# Design review: a minibinder for N-alpha-acetyltransferase 30

A tyrosine, set in a loop just after a glutamate and a proline, was the most distinctive residue of an aromatic-rich site on N-alpha-acetyltransferase 30 from Salmonidae. Variants of a 66-residue helical minibinder were ranked against this target. All structures and effects described here were computed, and none was confirmed by experiment.

Target sequence: MPTMGMAEIDSSSFDGVLTCSKEVVVMEGDMEDHGTLCAEEDLVASALAATITSQVIVEELRRLGLCSNIEGDVEYVPYESELQMSDIKRLITKDLSEPYSIYTYRYFIHNWPQLCFLAMVDKDCVGAIVCKLDMHKKIHRGYIAMLAVDSRYRRKGIGTYLVKKAIYAMMDDDCDEVVLETEITNQSAQKLYENLGFVRDKRLFQYYLNGVDALRLKLWLR

Starting binder sequence: NLPELDDPIIEMLRNGFLDEKEKTKHLGPEEAEREIKRYFKVALRLAGVEIEYIPALADYYFDKWN

Co-folded model of the target and the binder:
Amino acid sequence: MPTMGMAEIDSSSFDGVLTCSKEVVVMEGDMEDHGTLCAEEDLVASALAATITSQVIVEELRRLGLCSNIEGDVEYVPYESELQMSDIKRLITKDLSEPYSIYTYRYFIHNWPQLCFLAMVDKDCVGAIVCKLDMHKKIHRGYIAMLAVDSRYRRKGIGTYLVKKAIYAMMDDDCDEVVLETEITNQSAQKLYENLGFVRDKRLFQYYLNGVDALRLKLWLR
Amino acid sequence: NLPELDDPIIEMLRNGFLDEKEKTKHLGPEEAEREIKRYFKVALRLAGVEIEYIPALADYYFDKWN
């Protein structure tokens, strides 16, 4: 029975990076209150329908109970040692448009190694996802800080699989919701996450220094 | 009234400060300060620090360590 609603379209072809490589613009007032929510009744009905569809996708992920460590030629392994850090550094340097100090990513990786996964083809690391999980306003919030896939290996579903691995690990760690921000203009990243059930939560006005808005995407796990 | 940062966040800022200071030692002091604070702002944002505190924290740690 083929899986419906979980399209394996060009999920890893996004050229945007979830890591915020741009200087953060300080906004007057609370940043979360600055975001614009959908206000029209038709948009509210569409948001509710997207939320219901998202919960069907989450329930199907729970029912399957599994995200295998191997998919096709790709093995997905958790971060286990500093030996893997050079692989992550290479991905950041080669495949991100504005790489920042490795110390930023080391913060996430060393504090939440169980939420960091590498995609391996033979001995080559061709993708990585870096996350955190902490308390936000009395709920356990997962955050996807970085998703990178080697340009030679895009269009093979690796990005989608990395996100699934992270989601399963967050479910095991009592996570209530998963969020991320991406540039409003990054349609490939938006499509990847929306196909996994993420919904648009807020548009953050002038979030990046160059005036680009951020779109916060959210997935409720429970 | 700046929030207290967790030790891992301070360690991230410190190590990145030392790295950026070395990379920017050929620049004039204003240019070096801008690049170092740019790093702080990005790192603080990625660490989940509320955005209204980020400029003041970047200033605070730059002044503390420079």
């Amino acid at each position: 029975m083929p899986t419906m609603g979980m399209a394996e379209i060009d999920s890893s072809s996004f050229d945007g990076v979830l890591t915020c490589s741009k200087e953060v613009v300080v906004m007057e007032g609370d940043m979360e209150d600055h975001g614009t929510l959908c206000a029209e009744e038709d948009l509210v009905a569409s948001a509710l329908a997207a939320t219901i569809t998202s919960q069907v996708i989450v329930e199907e992920l729970r029912r399957l109970g599994l995200c295998s460590n191997i998919e096709g030629d790709v093995e997905y392994v958790p971060y286990e040692s500093e030996l893997q850090m050079s692989d992550i550094k290479r991905l950041i340097t080669k495949d991100l448009s504005e790489p920042y100090s490795i110390y930023t990513y080391r913060y996430f990786i060393h504090n939440w190694p169980q939420l960091c996964f590498l995609a391996m083809v033979d001995k080559d690391c061709v993708g990585a996802i870096v996350c955190k999980l902490d308390m936000h306003k009395k709920i356990h919030r997962g955050y996807i800080a970085m998703l990178a896939v080697d340009s030679r290996y895009r269009r093979k579903g690796i990005g989608t699989y990395l996100v699934k691995k992270a989601i399963y690990a967050m479910m095991d760690d009592d996570c209530d919701e998963v969020v991320l921000e991406t540039e409003i203009t990054n349609q490939s990243a938006q499509k990847l996450y929306e196909n996994l059930g993420f919904v648009r939560d807020k548009r953050l006005f002038q979030y990046y220094l160059n005036g680009v808005d951020a779109l916060r995407l959210k997935l409720w796990l429970r | 009234n700046l929030p207290e940062l967790d030790d891992p966040i301070i360690e991230m800022l410190r190590n990145g400060f030392l790295d950026e200071k070395e990379k920017t030692k050929h620049l004039g002091p204003e240019e070096a300060e801008r690049e170092i604070k740019r790093y702080f702002k990005v790192a603080l944002r990625l660490a989940g620090v509320e955005i209204e505190y980020i400029p003041a924290l970047a200033d605070y740690y730059f002044d503390k360590w420079n």

Each step made one or two substitutions in the incumbent, meaning the best binder up to that point, and was judged against it.

## Binder helices 2 and 3 and the loop between them

Step 1, R45V in helix 2, ranked worse than the starting design. A long, positively charged side chain gave way to a short, branched, nonpolar one. Neither design could be placed reliably on the target, so no contact accounted for the difference, and R45 stayed.

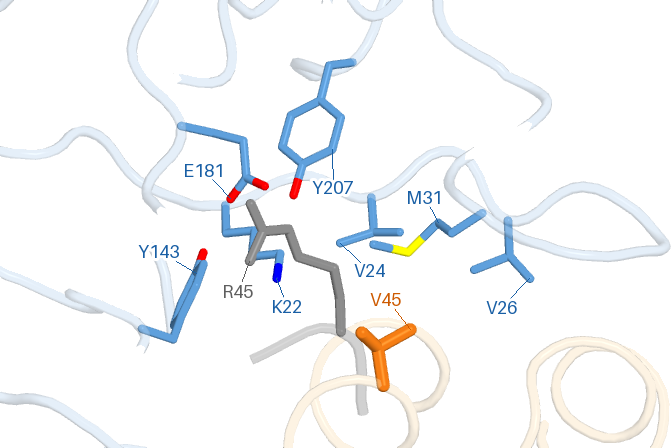
R45V is shown with target residues including Y143, E181 and Y207, with the old side chain in gray, the new one in orange and the target's residues in blue. Here and below, any dashes link polar atoms that lie close in one sampled model; the description keeps to bonds found in a majority of the models.

Step 2 combined substitutions in helices 2 and 3, K41R/P55I, and came out behind in the prediction. The first kept a positive charge, while the second exchanged a rigid proline for a branched hydrophobic residue. The binder's position remained uncertain, and the two effects could not be separated. Neither substitution was kept.

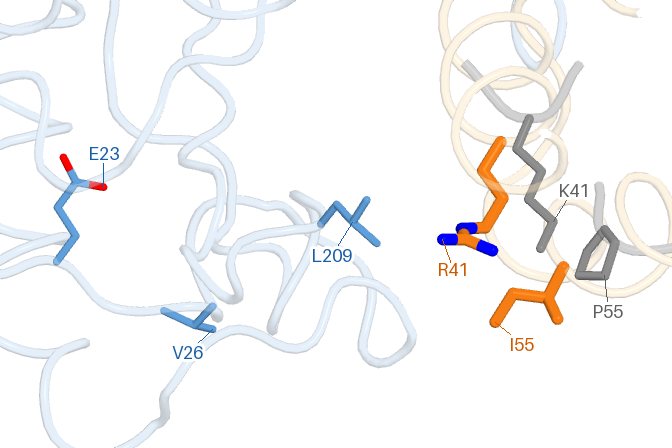
K41R/P55I is shown with target residues E23, V26 and L209.

Step 3, V49A/I51Q, ranked far better and became the incumbent. The binder now had a defined placement, in which Q51 on helix 3 lay against target Y207, while A49 in the preceding loop made no consistent contact. Glutamine can rest against an aromatic ring while leaving its amide available to water or polar partners, which may have suited this spot. The smaller loop residue could also have helped indirectly, so the gain belonged to the pair.

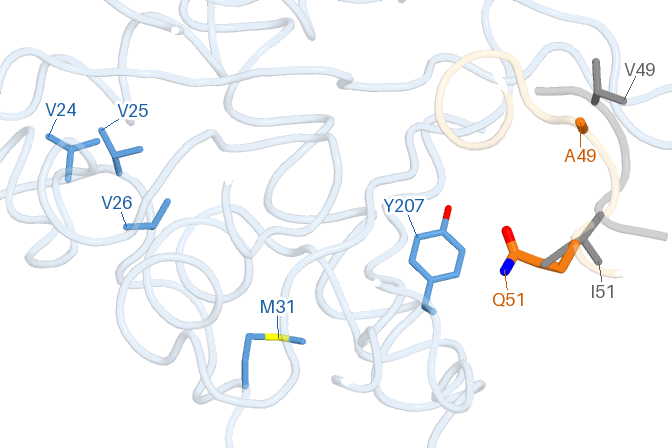
V49A/I51Q is shown with target residues V24, V25, V26, M31 and Y207.

## Around the target's Y103 and Y107

In step 4, the predicted effect of I9T in helix 1 was strongly positive, and the substitution was carried forward. I9 had rested against target Y107, whereas the smaller, more polar threonine only grazed it. The binder shifted: its V42 and L46 met target Y100, and its A47 met Y107. In exchange, binder D19 lost a hydrogen bond to target S101, and L46 left target T104. Trimming the side chain at position 9 may have let helix 2 settle more favorably, an example of how less contact at one position can serve the whole interface.

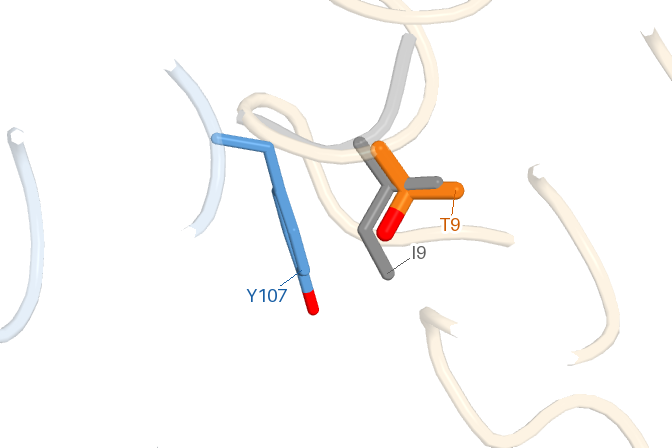
I9T is shown with target Y107.

Step 5, A47E in helix 2, was predicted to be severely damaging. The alanine had sat against target Y107, with its backbone hydrogen-bonded to target K132. With glutamate there, the binder had no dependable placement. Although a nearby lysine might seem to invite an acid, the existing bond used the backbone, and the side chain probably had little room beside the aromatic ring. A47 was retained.

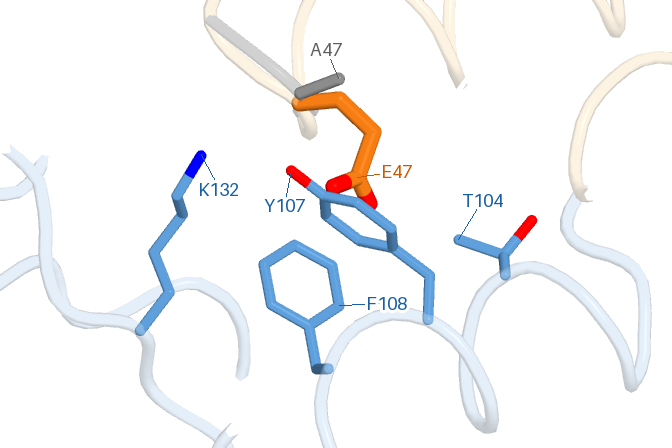
A47E is laid onto the earlier design's pose, with target T104, Y107, F108 and K132.

Step 6, N15L in helix 1, was predicted to be harmless, ranking about level with the incumbent. Asparagine and leucine both leaned on target Y103, although the binder's placement shifted. The two are similar in size, and making this contact more hydrophobic apparently offered no net benefit. The incumbent kept N15.

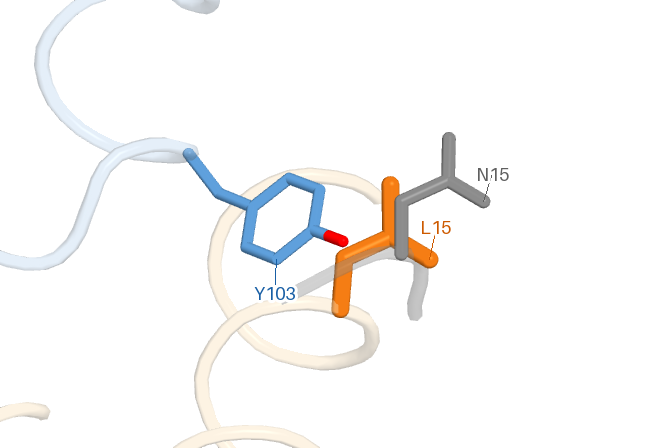
N15L is shown with target Y103.

Step 7, P8V/A47M, came out far behind and was set aside. Valine preserved the contact that P8 on helix 1 had made with target Y107. Methionine reached target T104 as well as Y107, but the backbone hydrogen bond to K132 disappeared. The binder moved, taking its V42 and L46 off target Y100 and its M12 off T104, while L46 returned to T104. Together with A47E, this suggested that position 47 needed a small residue, though a contribution from P8V could not be excluded.

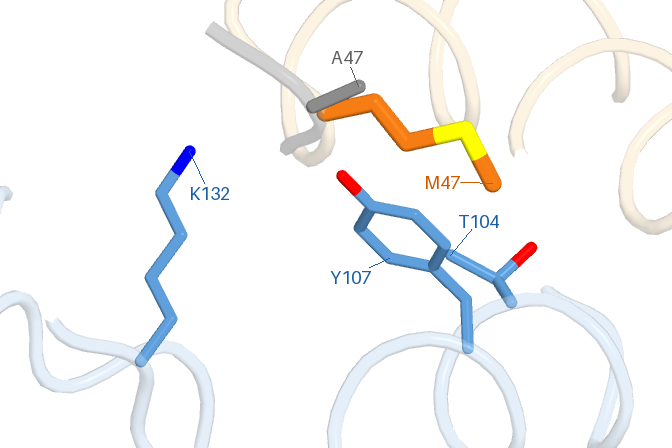
A47M is shown with target T104, Y107 and K132.

## Binder helix 1 beside the target's S101 and Y103

Step 8, G16I, was predicted to be advantageous and gave the next incumbent. Glycine had only brushed target S101 and Y103, whereas isoleucine packed against S101. Elsewhere, binder Y39 gained contacts with target P99 and Y100, and binder Q51 formed a hydrogen bond to the backbone of target F205. The added side chain plausibly filled a gap, and replacing a flexible glycine may also have steadied the helix.

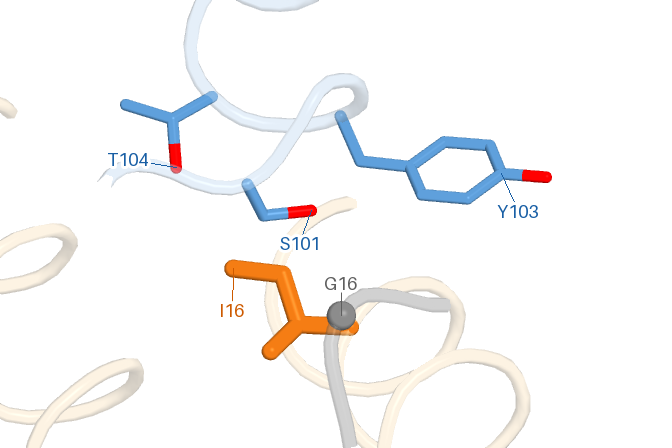
G16I is shown with target S101, Y103 and T104.

With D19W in step 9, the design ranked far worse. The aspartate had lain against target Y103, but the tryptophan variant could not be positioned with confidence. The large indole may not have fitted, or the lost charge may have mattered. A neighboring tyrosine was evidently no guarantee that an aromatic residue would help, and D19 remained.

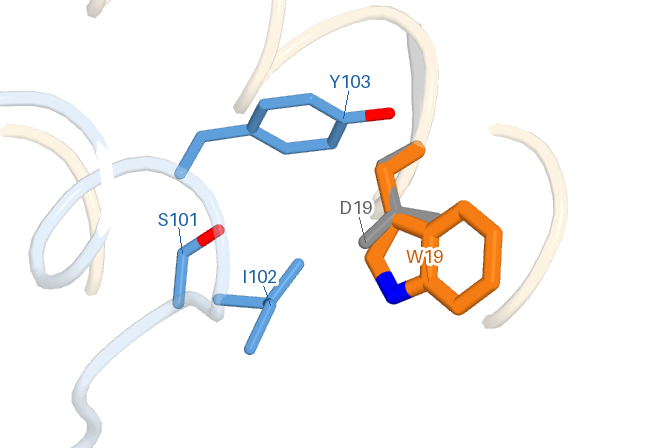
D19W is laid onto the earlier design's pose, with target S101, I102 and Y103.

The predicted effect of step 10, I16Q, was negative. Glutamine still touched target S101 and added a hydrogen bond to T104, but binder Q51 lost its bonds to the backbone of target F205 and Q206. The new local bond seemed not to repay the losses elsewhere. Isoleucine, which had outranked both glycine and glutamine, was kept.

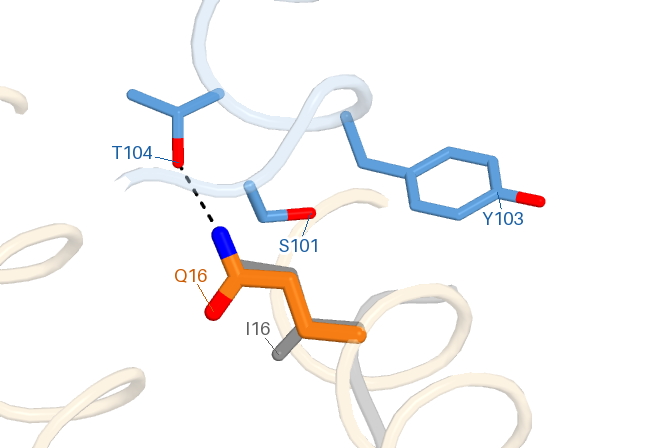
I16Q is shown with target S101, Y103 and T104.

Step 11, N15H/D19F, was predicted to be very harmful and was dropped. Both new rings lay against target Y103, as the smaller residues had, while binder P8 lost its contact with target Y107. Extra bulk around Y103 may have eased the other end of helix 1 away. That reading agreed with D19W, although this step isolated neither substitution.

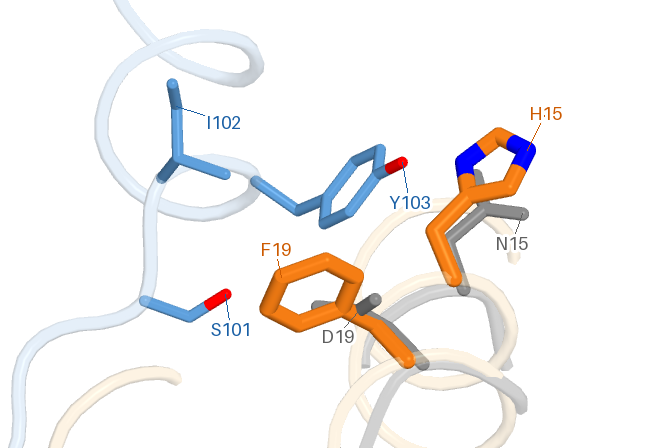
N15H/D19F is shown with target S101, I102 and Y103.

## The target's E98 and L209 loops and the T104 helix

Step 12, N15H/V42L, fell far behind the incumbent in the prediction. Histidine maintained the contact with target Y103. On helix 2, V42 had nestled among target E98, P99, Y100 and L209, and leucine kept all but P99. Binder R45 gained a hydrogen bond to Y100, while binder R38 lost its contact with L209. Leucine may have fitted less neatly between the loops, but N15H, never tested alone, could also have been responsible. Neither was adopted.

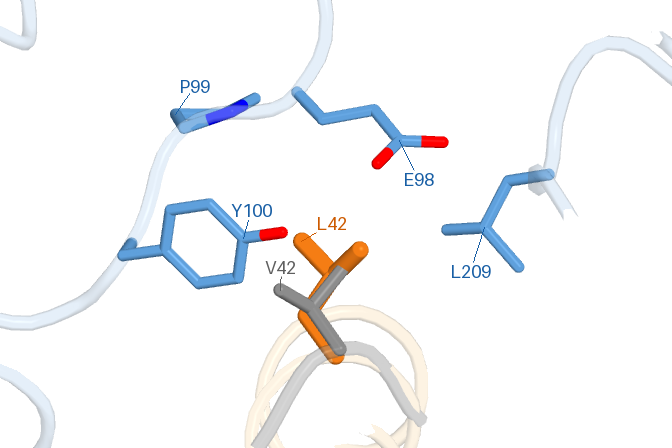
V42L is shown with target E98, P99, Y100 and L209.

Step 13, M12R in helix 1, had a strongly negative predicted effect. Methionine had lain across target T104 and Y107, and with arginine no reliable arrangement emerged. A flexible nonpolar side chain probably suited this patch better than a charged group that is costly to shield from water. M12 stayed.

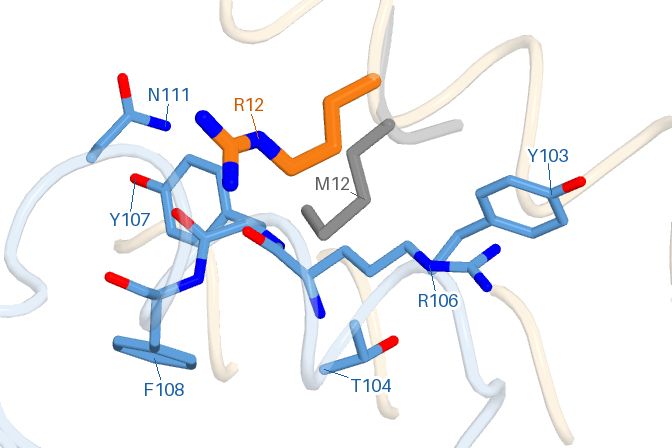
M12R is laid onto the earlier design's pose, with target residues including T104, R106 and Y107.

Step 14, R45I in helix 2, ranked far worse and left the incumbent in place. Arginine had formed a salt bridge with target E98 and lain along target Y207 and Y208. Isoleucine offered neither the charge nor the reach, and the binder's placement became uncertain. R45V had pointed the same way, suggesting that short, branched hydrophobic residues were poor replacements here.

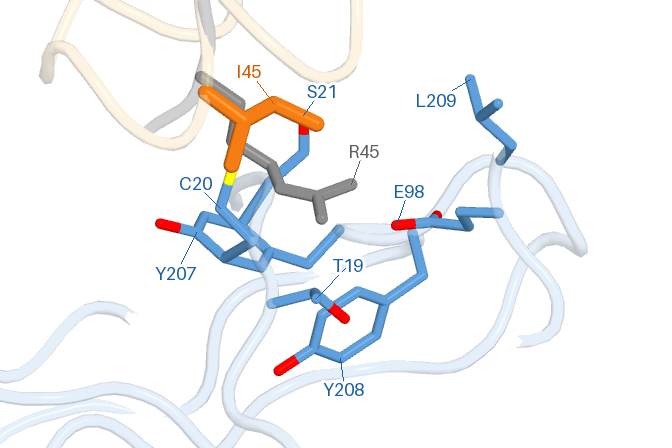
R45I is laid onto the earlier design's pose, with target residues including E98, Y207 and Y208.

Step 15, M12H/R38K, was predicted to be highly damaging and was not kept. In the incumbent, M12 had contacted target T104 and Y107, and R38 had contacted target P99 and L209. The variant had no trustworthy placement. As with M12R, a more polar residue at position 12 may have been unwelcome, but the share due to R38K remained unknown.

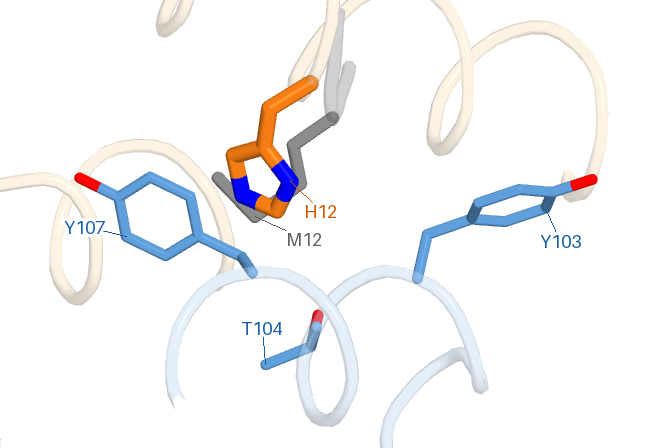
M12H is shown with target Y103, T104 and Y107.

## The interface as a whole

The best design was the incumbent from step 8, which carried I9T/G16I/V49A/I51Q. It ranked far better than the start, and its interface was predicted with confidence.

Final binder sequence: NLPELDDPTIEMLRNIFLDEKEKTKHLGPEEAEREIKRYFKVALRLAGAEQEYIPALADYYFDKWN

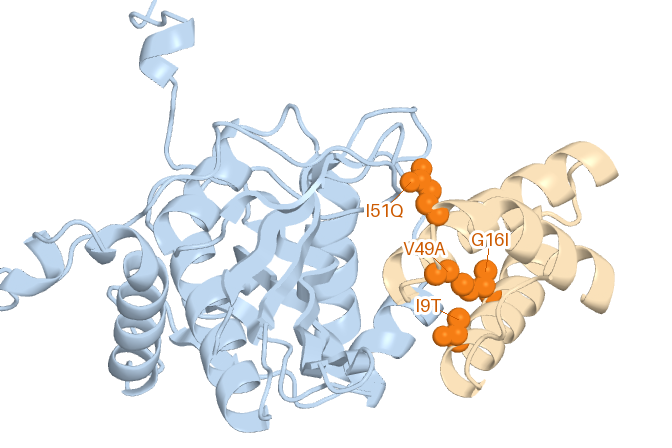
The whole final complex is shown with the target in pale blue, the binder in pale orange and the side chains that differ from the start as orange spheres.

On binder helix 1, the predictions favored nonpolar side chains at two positions: methionine at 12 against target T104 and Y107, and isoleucine at 16 against target S101. Binder P8 also met Y107, while position 9 did better with a lightly touching threonine than with isoleucine. Binder N15 and D19 covered target Y103, with leucine tolerated at 15.

On helix 2, the favored arrangement had a compact valine at 42 between the target's loops, arginine at 45 pairing with target E98, and a small alanine at 47 beside target Y107 and K132. Binder Y39 and L46 joined V42 around the loop tyrosine, target Y100, while binder R38 and K41 reached target L209. On helix 3, glutamine at 51, introduced together with A49, supplied hydrogen bonds to the backbone of target F205 and Q206.

The predictions argued against arginine at binder position 12, glycine or glutamine at 16, tryptophan at 19, short branched residues at 45 and glutamate at 47. Histidine at 12 or 15, phenylalanine at 19, leucine at 42 and methionine at 47 also looked unfavorable, though that evidence came only from paired substitutions.